User: What chemical problem does this site on the flavin reductase like domain-containing protein from Erythrobacteraceae pose for a binder?

Advisor: The site mixes oily methionine, leucine and aromatic side chains with charged groups and exposed backbone. A binder has to cover nonpolar surface while giving partners to the polar groups it shields from water. All the structures and binding effects here are computed predictions, not measurements.

User: The target sequence is: MTAAISATPDVRTAFLESMARLASAVHIVTAHSGGRDYGMTATAAMSLSTEPLSILISIHRDASAHDAIVSGGRICLNTLRPDQAELARIFSGMIELDGRSRFDFGEWQLGAGQPAQLRGAVSCLECAVLESHPIGTHRVFACGVTSVSLGEEARSLVYGNRRFGVMENEER

The starting minibinder, of 70 residues, is: MSNIKPVDEDGYTLQEQIDDVAIYYYDVIGFSKRAALKSALVDLGLLDPGADLDLAELRAEARRQVREHA

Computed backbone of the complex, before any changes:
Amino acid sequence: MTAAISATPDVRTAFLESMARLASAVHIVTAHSGGRDYGMTATAAMSLSTEPLSILISIHRDASAHDAIVSGGRICLNTLRPDQAELARIFSGMIELDGRSRFDFGEWQLGAGQPAQLRGAVSCLECAVLESHPIGTHRVFACGVTSVSLGEEARSLVYGNRRFGVMENEER
Amino acid sequence: MSNIKPVDEDGYTLQEQIDDVAIYYYDVIGFSKRAALKSALVDLGLLDPGADLDLAELRAEARRQVREHA
Repeated sequence: MTAAISATPDVRTAFLESMARLASAVHIVTAHSGGRDYGMTATAAMSLSTEPLSILISIHRDASAHDAIVSGGRICLNTLRPDQAELARIFSGMIELDGRSRFDFGEWQLGAGQPAQLRGAVSCLECAVLESHPIGTHRVFACGVTSVSLGEEARSLVYGNRRFGVMENEER
Repeated sequence: MSNIKPVDEDGYTLQEQIDDVAIYYYDVIGFSKRAALKSALVDLGLLDPGADLDLAELRAEARRQVREHA
């Protein structure tokens, strides 16, 4: 019997701590479906391929954005600036907003039946879903990039060690 | 728990501390929203691990804790 099959409490605890230590850029994935805008904070995004231009993202199956991405077939990946941690918290799905829309916070370009784009983001990638697969608690989406907008700020908001932070250049 | 800090040494409010730990459990680990919030409250010493609360009750408890330690 392998450790992966019979993971002990020590392995599980170490895994959780290992995942807490990962440093990731912070994004808001937006979608549009049924005349509504959806958005969800995500850290699980990566470059996939340049032929075609594509990314891979992982979205919790309980998130309202999940069904919108599946049905709408399009997303925007909005990479957050270092000063946008509160926006990341608002879009996390963990905060109650007393009836207000998440999109009341931040400056969003809305309309035309397309996923919302965050004004002044580090970047916005407009994408079409190529394929997806449910895996455990999440669904993985492979998305082809159809348009890119770059903002003035090139540094992204980072999440790691259960905190938001910024990327700094190496000490020289 | 009288040693719970309303603002930690890095300047984060208790609400931010709860939110940021819950985001770890929800987004990174993939717990349900209920389990993520419970785990955050337990990790911060704000809830007994054996508590059997639904999501609405956990959210009410988080608000109570923030008010109590404000």

Each design modifies the best so far, the incumbent. Should I expect R63P to boost binding?

Advisor: No, expect a steep decline. Binder Arg63, in helix 3, forms a salt bridge with target Glu96, and with proline there the binder cannot be placed reliably. Proline removes the charge and tends to disrupt helices, so either effect could be responsible. The starting design stays.

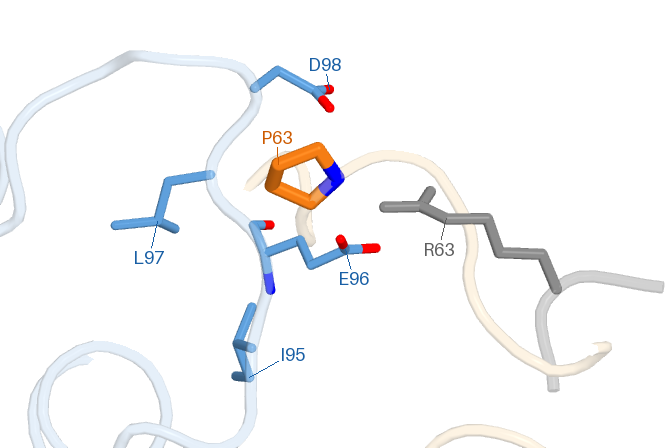
R63P laid onto the earlier pose near target Glu96, with the old side chain gray, the new one orange and target residues blue. In every panel, a dashed line is a polar contact in that particular model; the text follows the consensus of the predictions, so the two can differ.

User: Compare I29V+R59Y with the incumbent: which binds more tightly?

Advisor: The variant is predicted to, and it becomes the incumbent. In helix 1, binder Val29 keeps isoleucine's contact with target Leu16 but loses target Met19. In helix 3, binder Tyr59 lies against target Glu96 as arginine does, and adds packing and a hydrogen bond to the backbone at target Met94. That anchor may explain the gain, but neither substitution is tested alone.

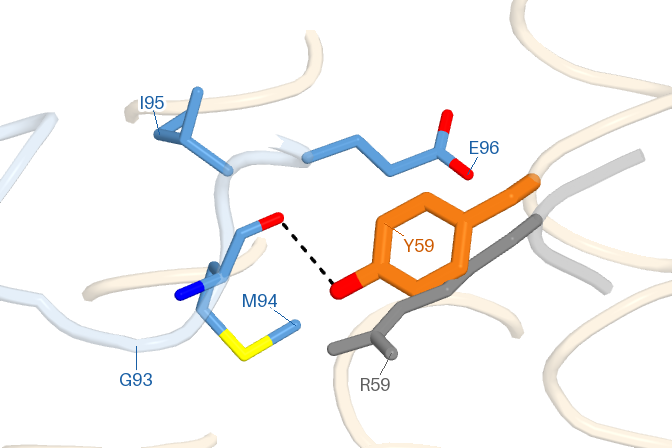
R59Y beside target Met94 and Glu96.

User: Does Y26Q leave binding unchanged?

Advisor: No, predicted binding falls sharply. Binder Tyr26, in helix 1, rests against target His60 and Met94. Glutamine keeps the methionine contact and hydrogen-bonds to the backbone of target Ser92, but leaves the histidine. Other binder residues also lose contacts with target Ile95, Thr43 and His60. The ring may seat this stretch in a way that a flexible amide cannot.

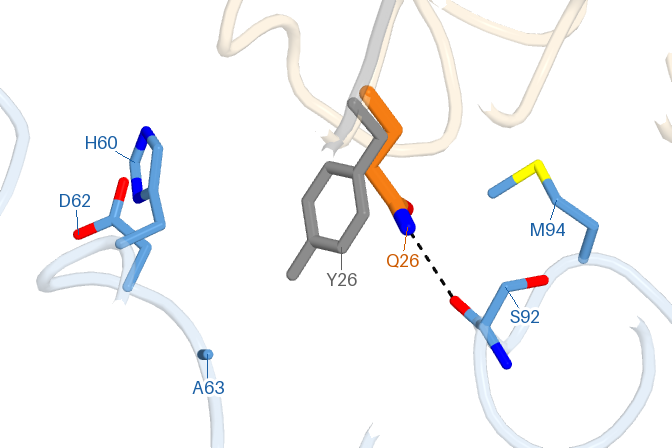
Y26Q near target His60, Ser92 and Met94.

User: Does Y24W bind more tightly or more loosely than the incumbent?

Advisor: More tightly, by prediction, so it is carried forward. Binder Tyr24, in helix 1, touches target Ala20, Tyr159 and Arg162. Tryptophan keeps these contacts and the backbone hydrogen bond to target Tyr159, and trades a hydrogen bond to the backbone of target Leu16 for packing against that residue. Its broader ring probably covers this largely nonpolar patch better, although neighboring contacts also rearrange.

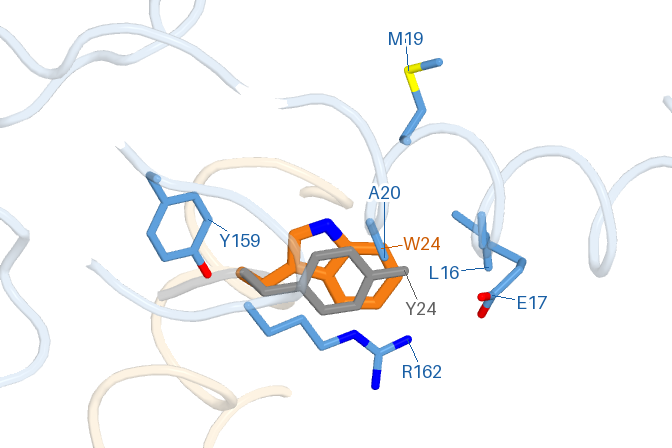
Y24W among target Leu16, Ala20, Tyr159 and Arg162.

User: Should I expect W24Y+Y26R to boost binding?

Advisor: No, expect a large decline. Binder position 24 returns to hydrogen bonding with target Leu16 and stops packing against it and target Tyr159. Binder Arg26 still touches target Met94. Undoing the tryptophan likely costs something, and arginine may be a poor stand-in for a ring, but their shares cannot be separated.

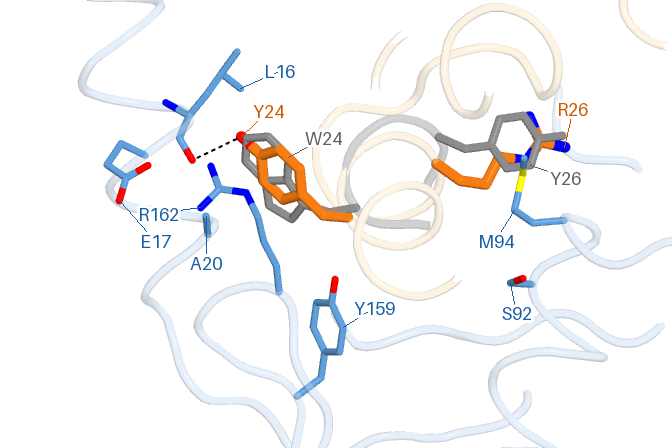
W24Y+Y26R with target Leu16, Met94 and Tyr159.

User: Which binds more tightly, W24E+Y59R or the incumbent?

Advisor: The incumbent, by a wide predicted margin. The variant has no dependable docked arrangement, so its contacts are unknown. It puts an acid where binder Trp24 covers target Leu16 and Ala20, and removes the tyrosine that bonds to target Met94. Both changes could plausibly hurt.

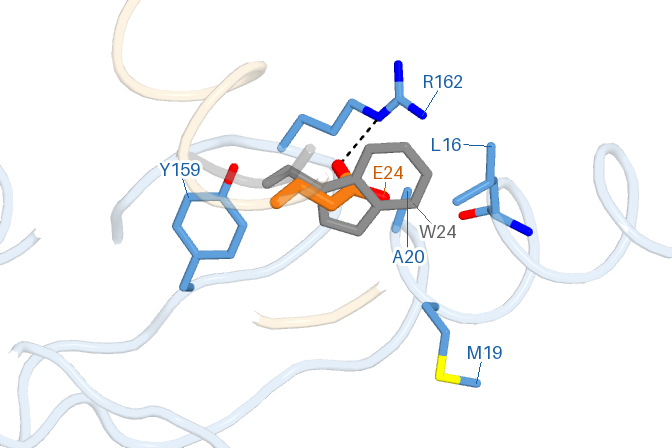
W24E near target Leu16, Ala20 and Tyr159.

User: Does V28L leave binding unchanged?

Advisor: No, computed binding drops a long way. Binder Val28, in helix 1, only grazes target Thr43 and His138, and leucine likewise skims target Met19 and Thr43. However, binder Trp24 loses its backbone hydrogen bond to target Tyr159, suggesting that the longer side chain nudges the helix out of place.

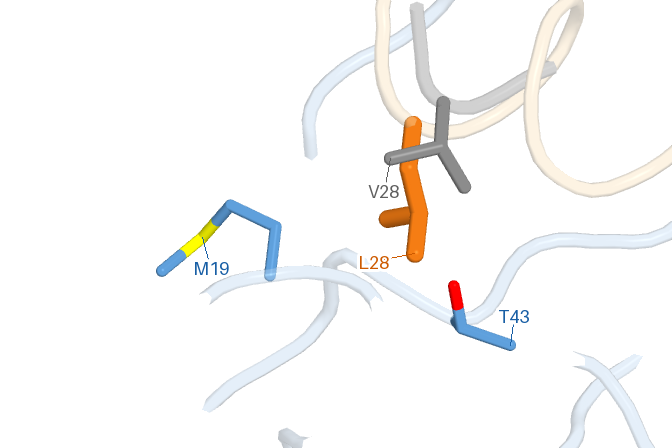
V28L beside target Met19 and Thr43.

User: Is D19T tighter or looser than the incumbent?

Advisor: Neither; it is predicted to bind about as well, and the incumbent stays. Binder Asp19, in helix 1, leans on target Ile95. Threonine does too and also reaches target Arg89, but the added contact brings no evident benefit.

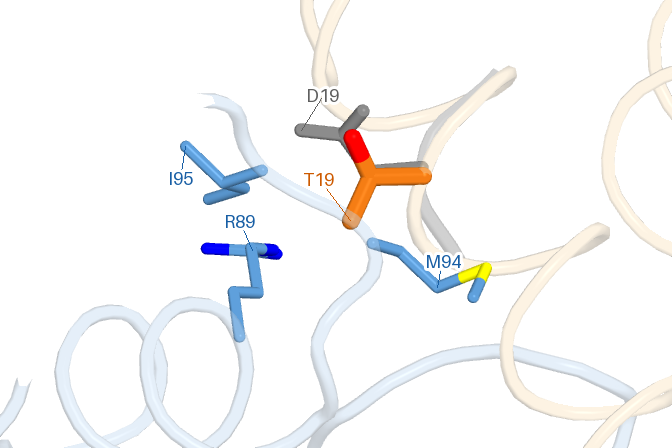
D19T near target Arg89 and Ile95.

User: Should I expect a boost from D10E?

Advisor: No, expect no change. Binder Asp10 sits in a loop and pairs with target Arg163, and glutamate makes the same salt bridge. The loop and the arginine probably flex enough to absorb the extra length. Aspartate is retained.

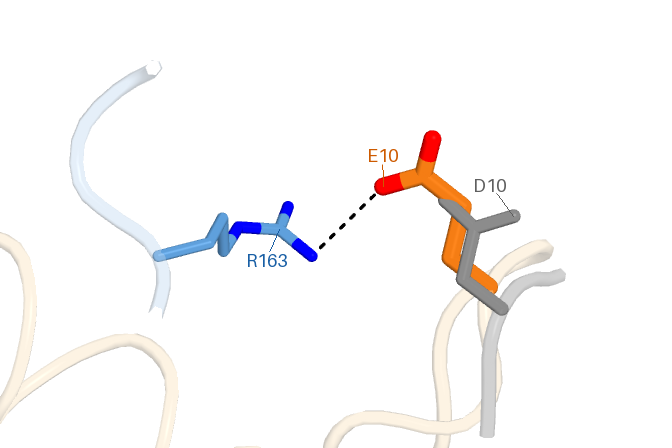
D10E beside target Arg163.

User: Compare V21Y with the incumbent: which holds the target more tightly?

Advisor: The incumbent is predicted to, by far. Valine and tyrosine at this helix 1 position both touch target Arg162, so the contacts do not explain the loss.

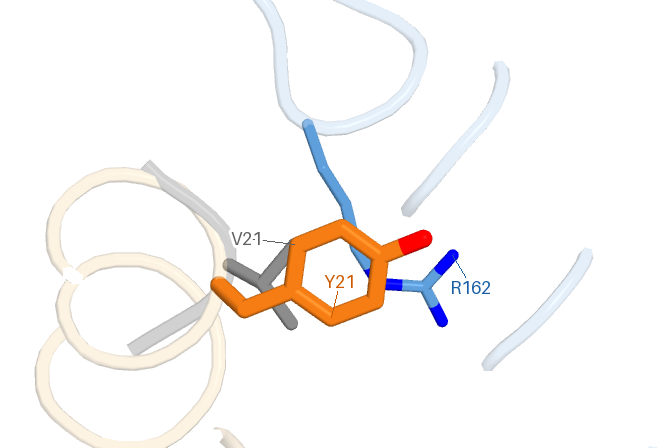
V21Y beside target Arg162.

User: Does K33H+Y59F leave binding unchanged?

Advisor: No, predicted binding is much weaker. Binder Lys33, in helix 2, hydrogen-bonds to the backbone of target Gly93, and binder Tyr59 to that of target Met94. Neither replacement keeps a lasting contact, and the binder docks differently. Histidine lacks lysine's reach and phenylalanine lacks the hydroxyl, so together they may release this target loop.

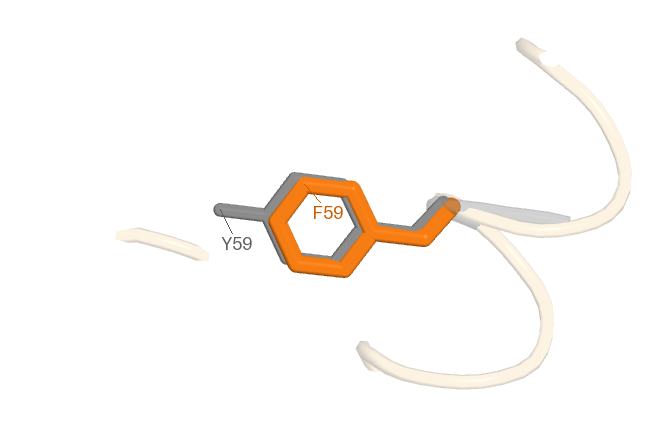
Y59F with the old binder laid onto the new pose and no target residue close enough to draw.

User: Does Y26E+F31L bind more tightly or more loosely?

Advisor: More loosely, in the prediction. The binder takes a different pose, where its Glu26 forms a salt bridge with target Arg12 in place of tyrosine's contact with target Met94. Binder loop position 31 goes from brushing target Arg12 and His60 to brushing target Leu16. The new charge pair apparently fails to repay what the two substitutions disturb.

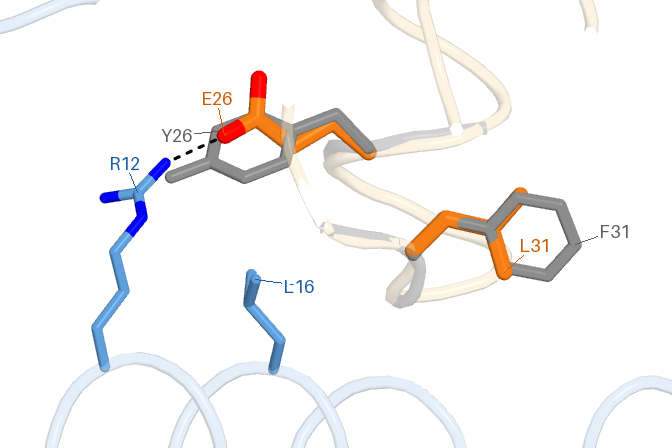
Y26E+F31L near target Arg12 and Leu16, with the old binder laid onto the new pose.

User: Should I expect I23A to boost binding?

Advisor: No, expect a severe loss. Binder Ile23, in helix 1, nestles against target Arg89, Ser92 and Met94, while alanine scarcely reaches the latter two. The backbone hydrogen bond from binder Trp24 to target Tyr159 also disappears. Isoleucine's bulk probably fills this space and steadies its neighbor.

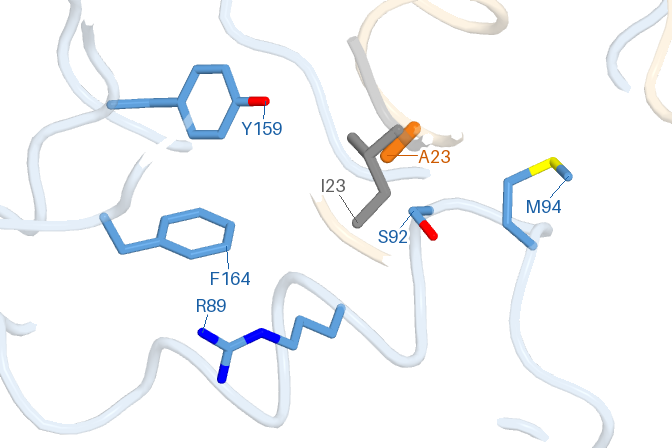
I23A among target Arg89, Ser92 and Met94.

User: Between D27F and the incumbent, which binds more tightly?

Advisor: The incumbent is expected to. Binder Asp27, in helix 1, makes a backbone hydrogen bond to target His138. Phenylalanine instead lies against target Thr41 and Ala42, and binder Gly30 loses its backbone hydrogen bond to target His60. The ring's new packing seems an inadequate trade.

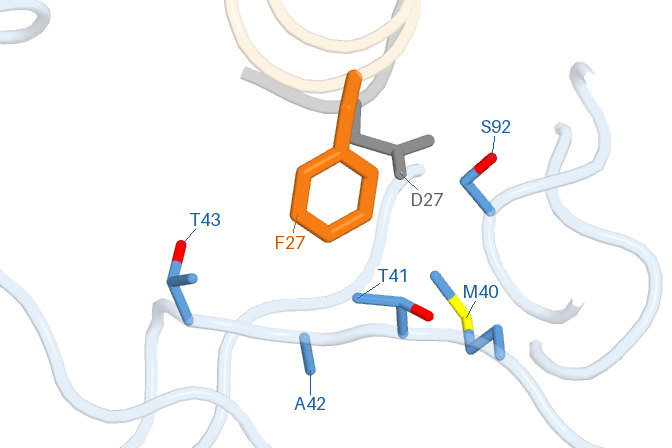
D27F near target Thr41 and Ala42.

User: Does D27W leave binding unchanged?

Advisor: Yes, predicted binding is about the same, so the incumbent stays. Tryptophan gives up the same hydrogen bonds as phenylalanine but reaches target Thr41, Ser92, Tyr159 and Phe164. Meanwhile, binder Trp24 stops packing against target Tyr159, and binder Val21 leaves target Arg162. Gains and losses appear to cancel.

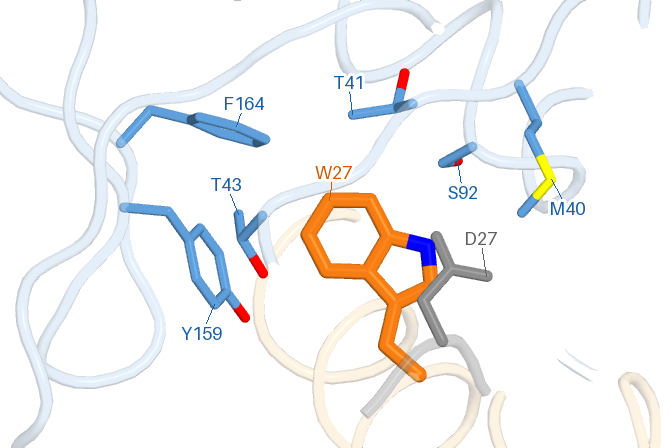
D27W among target Thr41, Ser92, Tyr159 and Phe164.

User: Would G30Y bind more tightly or more loosely?

Advisor: Far more loosely, as modeled. Binder Gly30, in the loop after helix 1, bonds through its backbone to target His60, whereas tyrosine finds no stable partner. The pose shifts, breaking the salt bridge from binder Glu16 to target Arg89 and the hydrogen bond from binder Trp24 to target Tyr159. Since D27W loses the histidine bond without net cost, glycine's small size or backbone freedom is the likelier need.

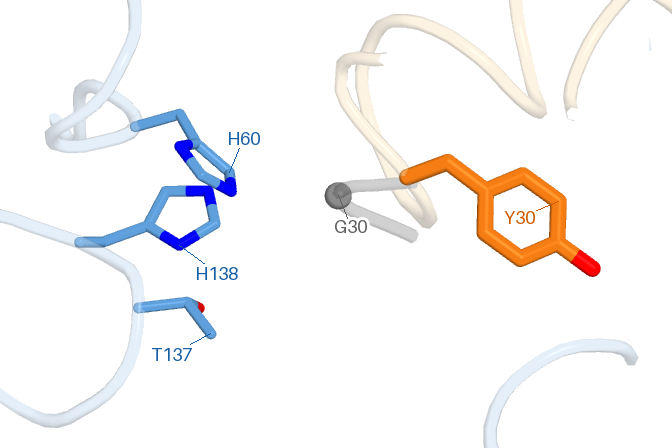
G30Y near target His60, Thr137 and His138.

User: Should I expect D20Y to boost binding?

Advisor: No, expect a large decline. Binder Asp20, in helix 1, makes a salt bridge with target Arg89, a backbone hydrogen bond to target Tyr159 and a contact with target Phe164. With tyrosine, no trustworthy pose emerges. Lost charge pairing and added bulk are both plausible causes.

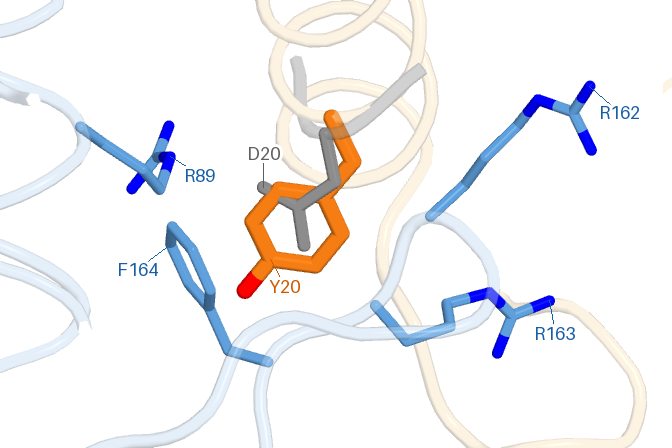
D20Y near target Arg89 and Phe164.

User: Compare D27N with the incumbent: which binds more tightly?

Advisor: The variant is predicted to, and it becomes the incumbent. Binder Asn27 trades the bond to target His138 for packing against target Ser92 and a hydrogen bond to its backbone. Binder Val21 and Gly30 lose their contacts with target Arg162 and His60, respectively. The neutral aromatics bring no gain here, so removing the charge seems insufficient. A compact amide that can donate a hydrogen bond probably fits better.

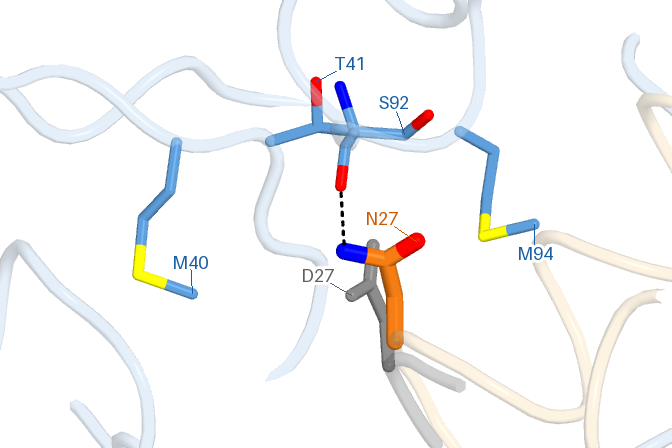
D27N near target Ser92 and Met94.

User: Which design is best overall?

Advisor: The one carrying Y24W+D27N+I29V+R59Y, which has a confidently modeled interface and is predicted to bind far better than the start.

Its sequence is: MSNIKPVDEDGYTLQEQIDDVAIWYYNVVGFSKRAALKSALVDLGLLDPGADLDLAELYAEARRQVREHA

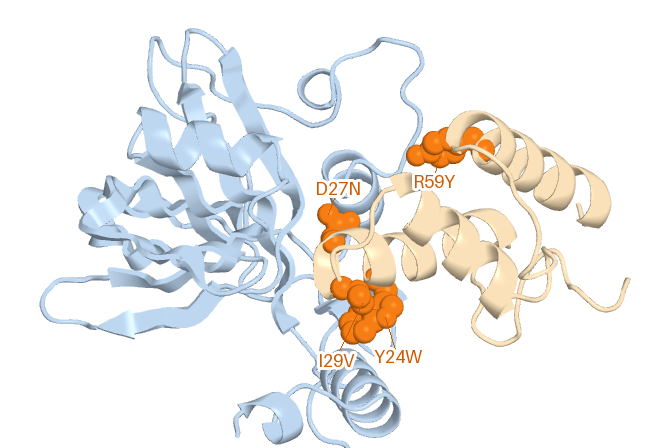
The whole final complex, with the target pale blue, the binder pale orange and side chains that differ from the start as orange spheres.

User: What does this target want from a binder?

Advisor: The predictions favor an interface carried by binder helix 1. It wants an acid at position 20 facing target Arg89, a bulky aliphatic residue at 23, tryptophan at 24 over target Leu16, Ala20 and Tyr159, tyrosine at 26 against target Met94, and a small amide at 27 for the backbone of target Ser92.

Around that core, they favor binder Lys33 and Tyr59 bonding to the backbone of target Gly93 and Met94, though that evidence comes from paired substitutions. Binder Arg63 meets target Glu96, and binder Asp8 and Asp10 meet target Arg163. Binder position 10 tolerates either acid, and 19 tolerates threonine.

On the binder, the predictions argue against proline at 63, shrinking Ile23, trading the rings at 24 and 26 for flexible polar side chains, and adding bulk at 20, 21, 28 or 30.